This site on an ATPase AAA-type core domain-containing protein asks a binder to satisfy different kinds of chemistry at once. Strand edges offer backbone hydrogen bonds, while nearby helices mix nonpolar side chains with lysine, whose charged tip is costly to bury without a partner.

Target sequence: MSVTIDLHRKTFCMFGLRGTGKSTNANFICNSFGRKALVYDTLDEVPINAKYDSYLPKVRNSSPELETVIRKVKNSHYELFLIDEANRYCPSKPSPLPQEVADINDQCRHYNLALGYIARRPCQLNQDLTELADYLIIYHLKGKADIQYLNNLSQGLGKAVLILKKYQFILVMPDRSFKLMHEIEPDKLWLKRADAHIKGVSSHDR

Starting minibinder, 81 residues: MVLKPKIYEFPEVPLAEVLSPVAPYARSLFVQYVEAEAAGDLERAERLRKMAIKALEKDLAETKDPEDRKSKKNLLKYLNQ

Here is the predicted structure of the unmutated complex.
């Protein structure tokens, strides 16, 4: 069984602790956009051979620098902008969202843009981004505060995090229903669309 | 790229697979609990939760496989939330 989503002109958040599979999924999503994806590479973790673009921030934790990049993305060819460690620029309330983040989050469809926000913990990220997102992708979390927050967001959601096996994640839909997902196999998800009619050999040999 | 949406197909873990290591009686109670909670039948959900905890504790006590034990411990944490 599978669940199908379309990220085009949608917003999403991706949460999870280190080593949970979060970065593998983020990389896979970015690869599917290819050169139309830009990653704000807060931790300098984008692979050298990445098939997508990255921006390495020059000033640590600078919201003004992020806002400058957002203004450029608005007038670009990009169809995905993914902000790694978004909580560093968009901390939880009562801190306000940087103005350009709030604006682009509201207007992403106008710019033909998908927006992704990556954080380790939901409690660290400005709640407006989480609560307005079209999709949430949630890997293993440890904190009681995070579990409680997720339970308040959708009945049973935080509890579901407790039963995730390694590399499994929860996919939360716009209506806040959610399902448990198997680990992704990075190279298979988008190839299913692209080469269904042209393969004469196994789609596994990459 | 106007013509092709970004469709992602993620493989789901159904509840039956989550519960596959669990003994039949405890599994049935867990399913009924989840259904009662989703329906908003709070009194029935609470009774089923307590019954499911007891049944799962018995199941765990008889379980030797380390991965199955880990799964059942996590399911107990779920029920005790």
């Amino acid at each position: 069984m599978s669940v199908t989503i379309d990220l085009h002109r949608k917003t999403f958040c991706m949460f999870g602790l280190r080593g949970t599979g979060k970065s593998t999924n983020a990389n896979f999503i970015c690869n599917s956009f290819g050169r139309k994806a830009l990653v704000y590479d807060t931790l300098d973790e984008v692979p050298i051979n990445a098939k997508y673009d990255s921006y390495l921030p020059k000033v640590r934790n600078s919201s003004p620098e992020l806002e400058t990049v957002i203004r450029k993305v608005k007038n670009s060819h990009y169809e995905l902008f993914l902000i790694d460690e978004a909580n560093r620029y968009c901390p939880s309330k009562p801190s306000p969202l940087p103005q350009e983040v709030a604006d682009i989050n509201d207007q992403c469809r106008h710019y033909n843009l998908a927006l992704g926000y990556i954080a380790r913990r939901p409690c660290q990220l400005n709640q407006d981004l989480t609560e307005l997102a079209d999709y949430l992708i949630i890997y293993h979390l440890k904190g009681k505060a995070d579990i409680q927050y997720l339970n308040n967001l959708s009945q049973g959601l935080g509890k579901a995090v407790l039963i995730l096996k390694k590399y499994q994640f929860i996919l939360v839909m716009p209506d806040r229903s959610f399902k448990l997902m198997h680990e992704i196999e990075p190279d298979k998800l988008w190839l299913k669309r692209a080469d269904a009619h042209i393969k004469g050999v196994s789609s596994h040999d990459r | 790229m106007v013509l092709k949406p970004k469709i992602y197909e993620f493989p789901e873990v159904p509840l039956a697979e989550v519960l596959s290591p669990v003994a039949p009686y405890a599994r049935s109670l867990f399913v009924q609990y989840v259904e009662a909670e989703a329906a908003g039948d709070l009194e029935r959900a609470e009774r089923l939760r307590k019954m499911a905890i007891k049944a799962l504790e018995k199941d765990l006590a008889e379980t030797k496989d380390p991965e199955d034990r880990k799964s059942k411990k996590n399911l107990l944490k779920y029920l005790n939330q």

All structures and outcomes here come from a predictive model rather than from measurement, and real binding may differ. Each variant is built on the running best, initially the starting design, and compared with it.

Changing E to K at position 37, in the binder's second helix, gives a large predicted loss of binding. E37 forms a salt bridge with target K159, and reversing its charge plausibly introduces repulsion. The variant cannot be placed reliably on the target, so its new contacts are unknown.

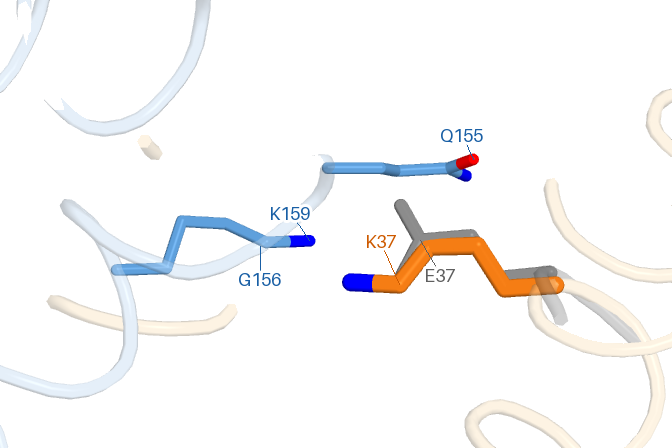
E to K at position 37, overlaid on the earlier pose near target Q155, G156 and K159, with the old side chain gray, the new one orange and target residues blue. Here and below, any dashes link polar atoms that lie close in one sampled model; the discussion ignores those that don't recur across predictions.

Together, E to S at position 9 and K to W at position 77 are predicted to diminish binding. In the second strand, binder E9 hydrogen-bonds to target S2 and pairs with target K192, while K77 in the fourth helix only grazes target L162. The variant's binding geometry is uncertain, and the effects of the two mutations cannot be separated.

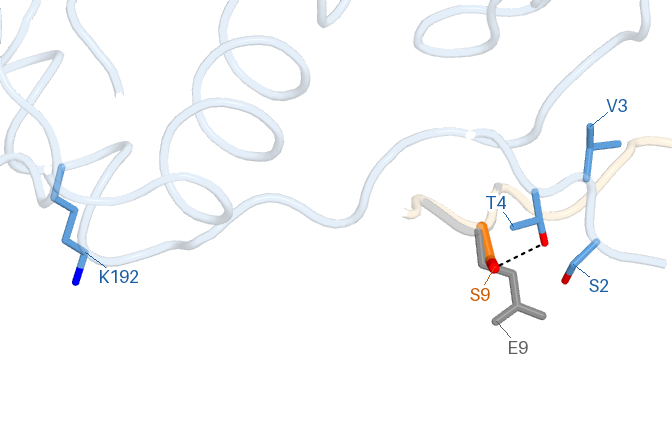
E to S at position 9, beside target S2, V3, T4 and K192.

With E to D at position 37, predicted binding is essentially unchanged. The shorter acid gives up the salt bridge to target K159 and merely brushes target Q155. That particular bridge therefore seems dispensable, at least while the negative charge remains. The running best keeps E37.

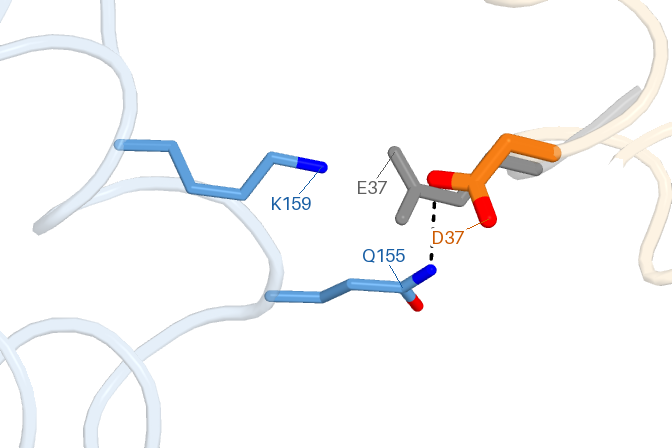
E to D at position 37, with target Q155 and K159.

Combining E to N at position 37 with N to V at position 74 brings a predicted loss. The first mutation removes the charge facing target K159, and the second puts a branched side chain where the fourth helix meets target I163. No dependable arrangement emerges for the complex, and either change could be responsible.

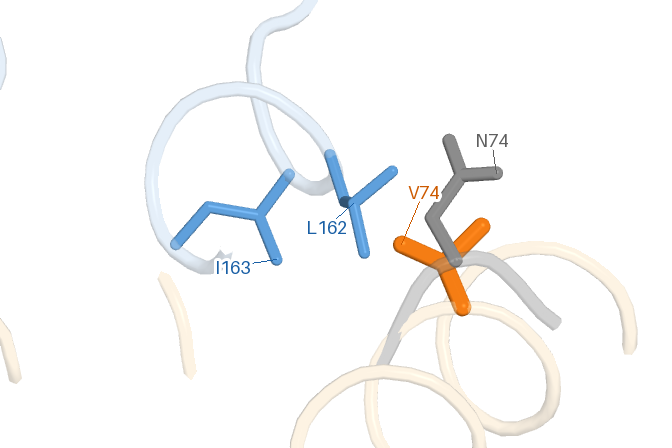
N to V at position 74, near target L162 and I163.

The mutation K to G at position 6, in the loop before the second strand, is predicted to boost binding greatly. Glycine keeps the backbone hydrogen bond to target L7 but gives up lysine's hydrogen bond to the target S32 backbone and its contact with F33. Elsewhere, binder V2 settles against target F28 and S32, and binder P5 gains a backbone hydrogen bond with target H8. Glycine's small size and conformational freedom may let the whole segment fit more closely. This variant becomes the running best.

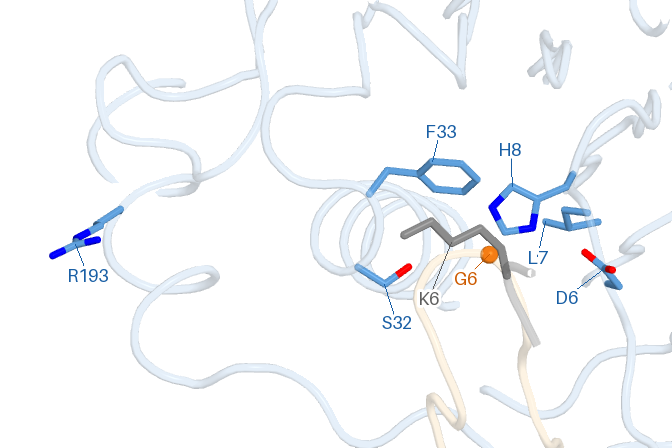
K to G at position 6, among target L7, H8, S32 and F33.

Pairing Y to H at position 8 with Q to F at position 81 leaves predicted binding about level. Binder H8 preserves strand pairing with target I5 but loses tyrosine's packing against I5 and S32 and its hydrogen bonds to I29 and S32. At the binder's C terminus, F81 adds target I147 and N151 to the existing K159 and L162 contacts. A loss may offset a gain, although neither mutation is tested alone. Neither is carried forward.

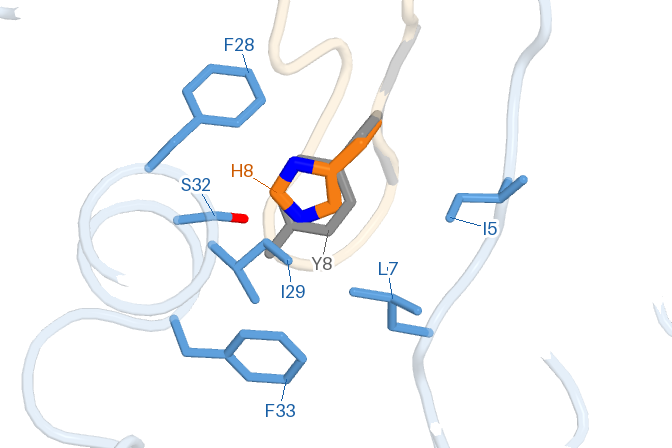
Y to H at position 8, with target I5, L7, F28, I29 and S32.

A variant with K to L at position 77 and Y to W at position 78 shows a large predicted loss. Position 77 stays at the fringe of target L162, while W78 retains target K159 and I163 but loses A160. Binder Y33 and E37 also lose their polar links to target K159, and binder N74 leaves I163. The bulkier ring may disturb how the helices sit, though a contribution from L77 cannot be excluded.

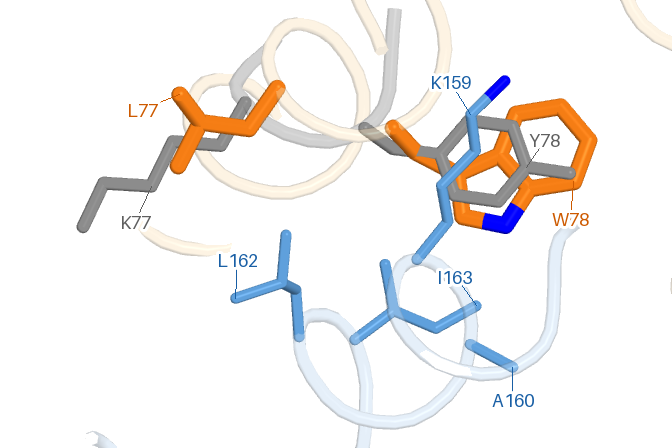
Y to W at position 78 and K to L at position 77, facing target K159, A160, L162 and I163.

In the second strand, F to M at position 10 is predicted to diminish binding. F10 lies in a nonpolar cluster of target I5, F28, F169, M181 and I184. Methionine keeps the backbone pairing with target V3 but loses F28 and M181, and polar links from binder E12 to target K179 and binder E17 to target H182 disappear. A flexible chain probably fills this space less well than a broad ring.

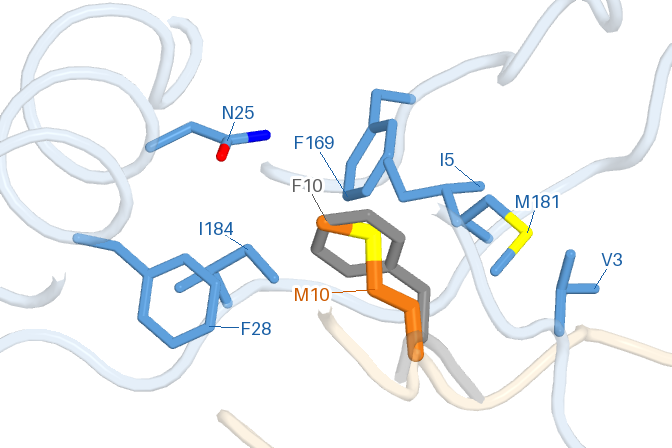
F to M at position 10, amid target I5, F28, F169, M181 and I184.

Changing F to I at position 10 also gives a predicted loss. Isoleucine keeps the strand pairing and most of the cluster but no longer reaches target F28, and binder E9 loses its hydrogen bond to target S2. Hydrophobicity alone appears insufficient, since both replacements lack the ring's shape.

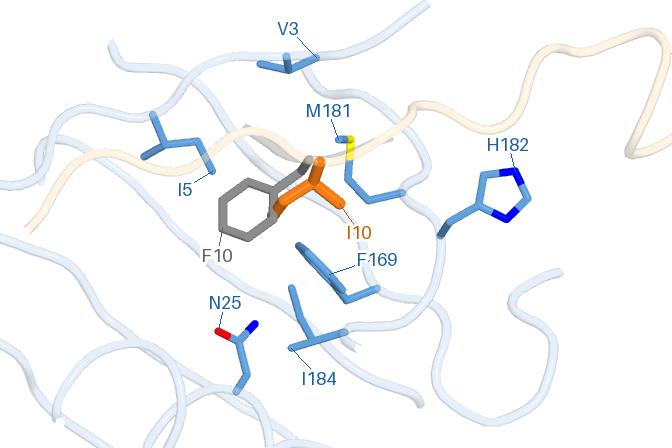
F to I at position 10, amid target I5, F169, M181 and I184.

Introducing K to E at position 70 and L to A at position 75, both in the fourth helix, yields a predicted gain. K70 has no stable partner on the target, whereas E70 forms a salt bridge with target K142. Position 75 only skims target I163, before and after. Binder V18 now meets target I163 and L180, and binder E17 switches from target H182 to K165, although binder Y33 and N74 lose contacts. The new charge pair and a small repacking could both contribute, and both mutations enter the running best.

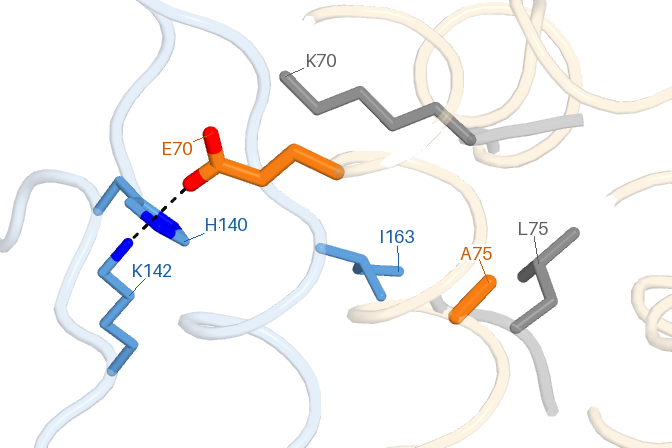
L to A at position 75 and K to E at position 70, near target H140, K142 and I163.

Replacing E with R at position 9 makes little difference to predicted binding. Arginine still rests against target S2 but drops the hydrogen bond, suggesting that neither this bond nor the negative charge is essential. The running best retains E9.

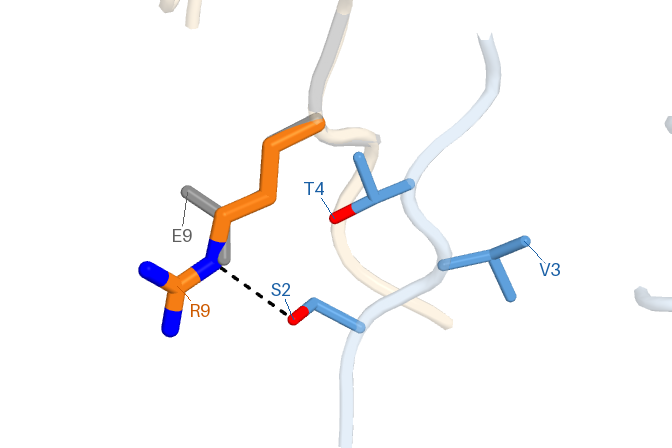
E to R at position 9, beside target S2, V3 and T4.

At the C terminus, Q to M at position 81 is predicted to boost binding. Methionine trades glutamine's hydrogen bond to target N151 for contact with target I147, while staying against K159. A pliable nonpolar chain probably suits the isoleucine and the lysine's hydrocarbon stem. This mutation is carried forward.

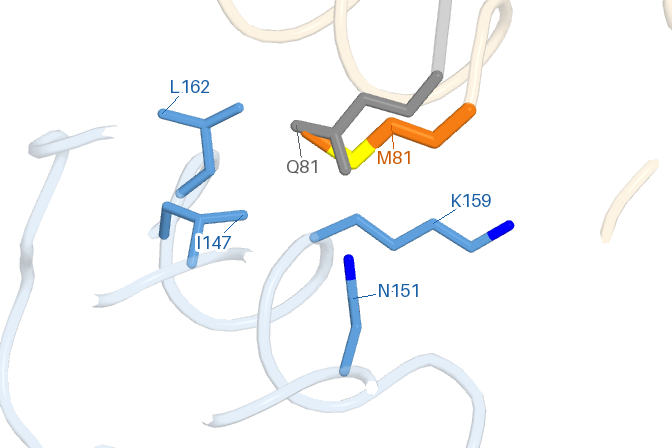
Q to M at position 81, with target I147, N151, K159 and L162.

The mutation Y to I at position 78 is predicted to diminish binding sharply. Isoleucine keeps target K159 and I163 and even adds L162, so the local contacts do not explain the result. Farther away, binder E12 loses contacts with target M1, V3 and H182. Tyrosine's particular shape may help set the position of the whole binder.

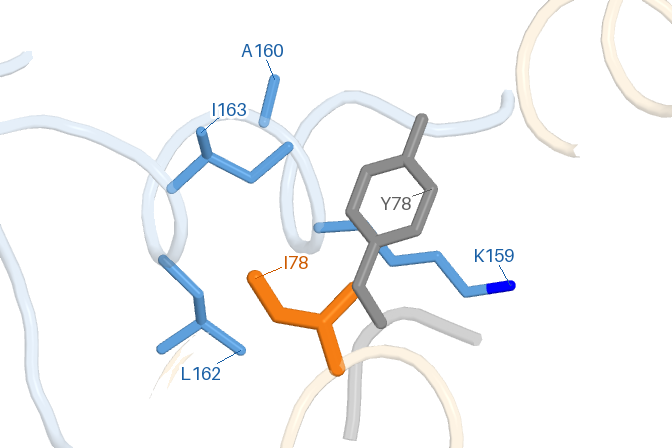
Y to I at position 78, facing target K159, A160, L162 and I163.

From M to Y at position 81 comes a predicted loss. Tyrosine retains target I147 and K159 and adds L162. New hydrogen bonds appear elsewhere, but binder E70 loses its salt bridge to target K142 and binder K77 leaves target L162. Accommodating this rigid, hydroxyl-bearing ring may shift the fourth helix. M81 stays.

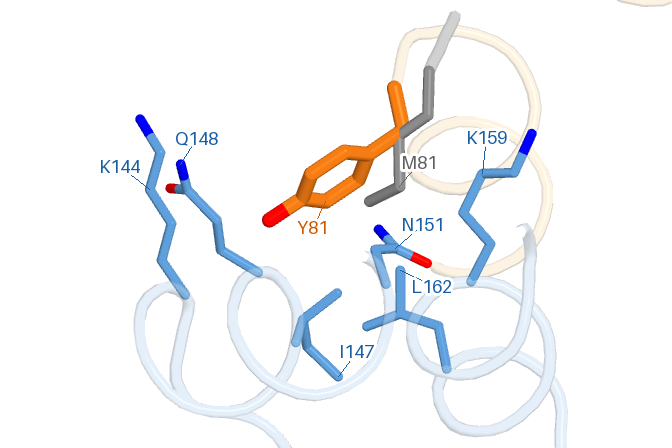
M to Y at position 81, among target I147, N151, K159 and L162.

In the first helix, V to A at position 18 is predicted to diminish binding. Alanine makes a backbone hydrogen bond to target K165 but surrenders valine's contacts with target I163 and L180, probably because it is too short. Binder E12 also loses packing against target M1, V3 and M181.

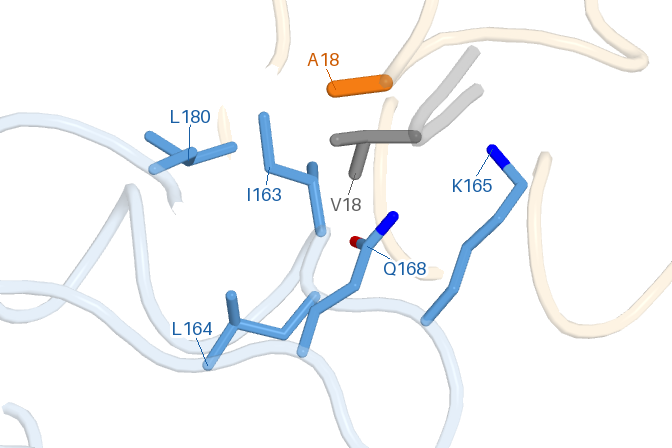
V to A at position 18, near target I163, K165 and L180.

The overall best design carries K to G at position 6, K to E at position 70, L to A at position 75 and Q to M at position 81. It shows a large predicted gain over the start, and its interface is modelled with confidence.

Final sequence: MVLKPGIYEFPEVPLAEVLSPVAPYARSLFVQYVEAEAAGDLERAERLRKMAIKALEKDLAETKDPEDRESKKNALKYLNM

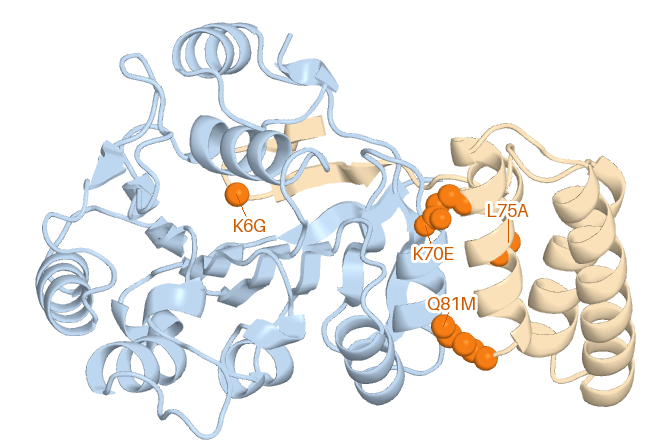
The whole final complex, with the target pale blue, the binder pale orange and the side chains that differ from the start as orange spheres.

The predictions favor a binder whose residues 6 to 13 pair their backbone with the target's N-terminal strand and its L180 to H182 segment. Glycine suits position 6, Y8 lies against target I5, F28 and I29, and F10 fills the nonpolar cluster around target F169. In the binder's helical region, they favor valine at 18 against target I163 and L180, tyrosine at 78 against target K159 and I163, and flexible, nonpolar methionine at 81 beside target I147. Acids suit the positions near target lysines: glutamate or aspartate at 37, and glutamate at 70, which is tested only alongside alanine at 75. The changes to avoid are lysine at 37, methionine or isoleucine at 10, alanine at 18, tyrosine at 81, and isoleucine or, less certainly, tryptophan at 78.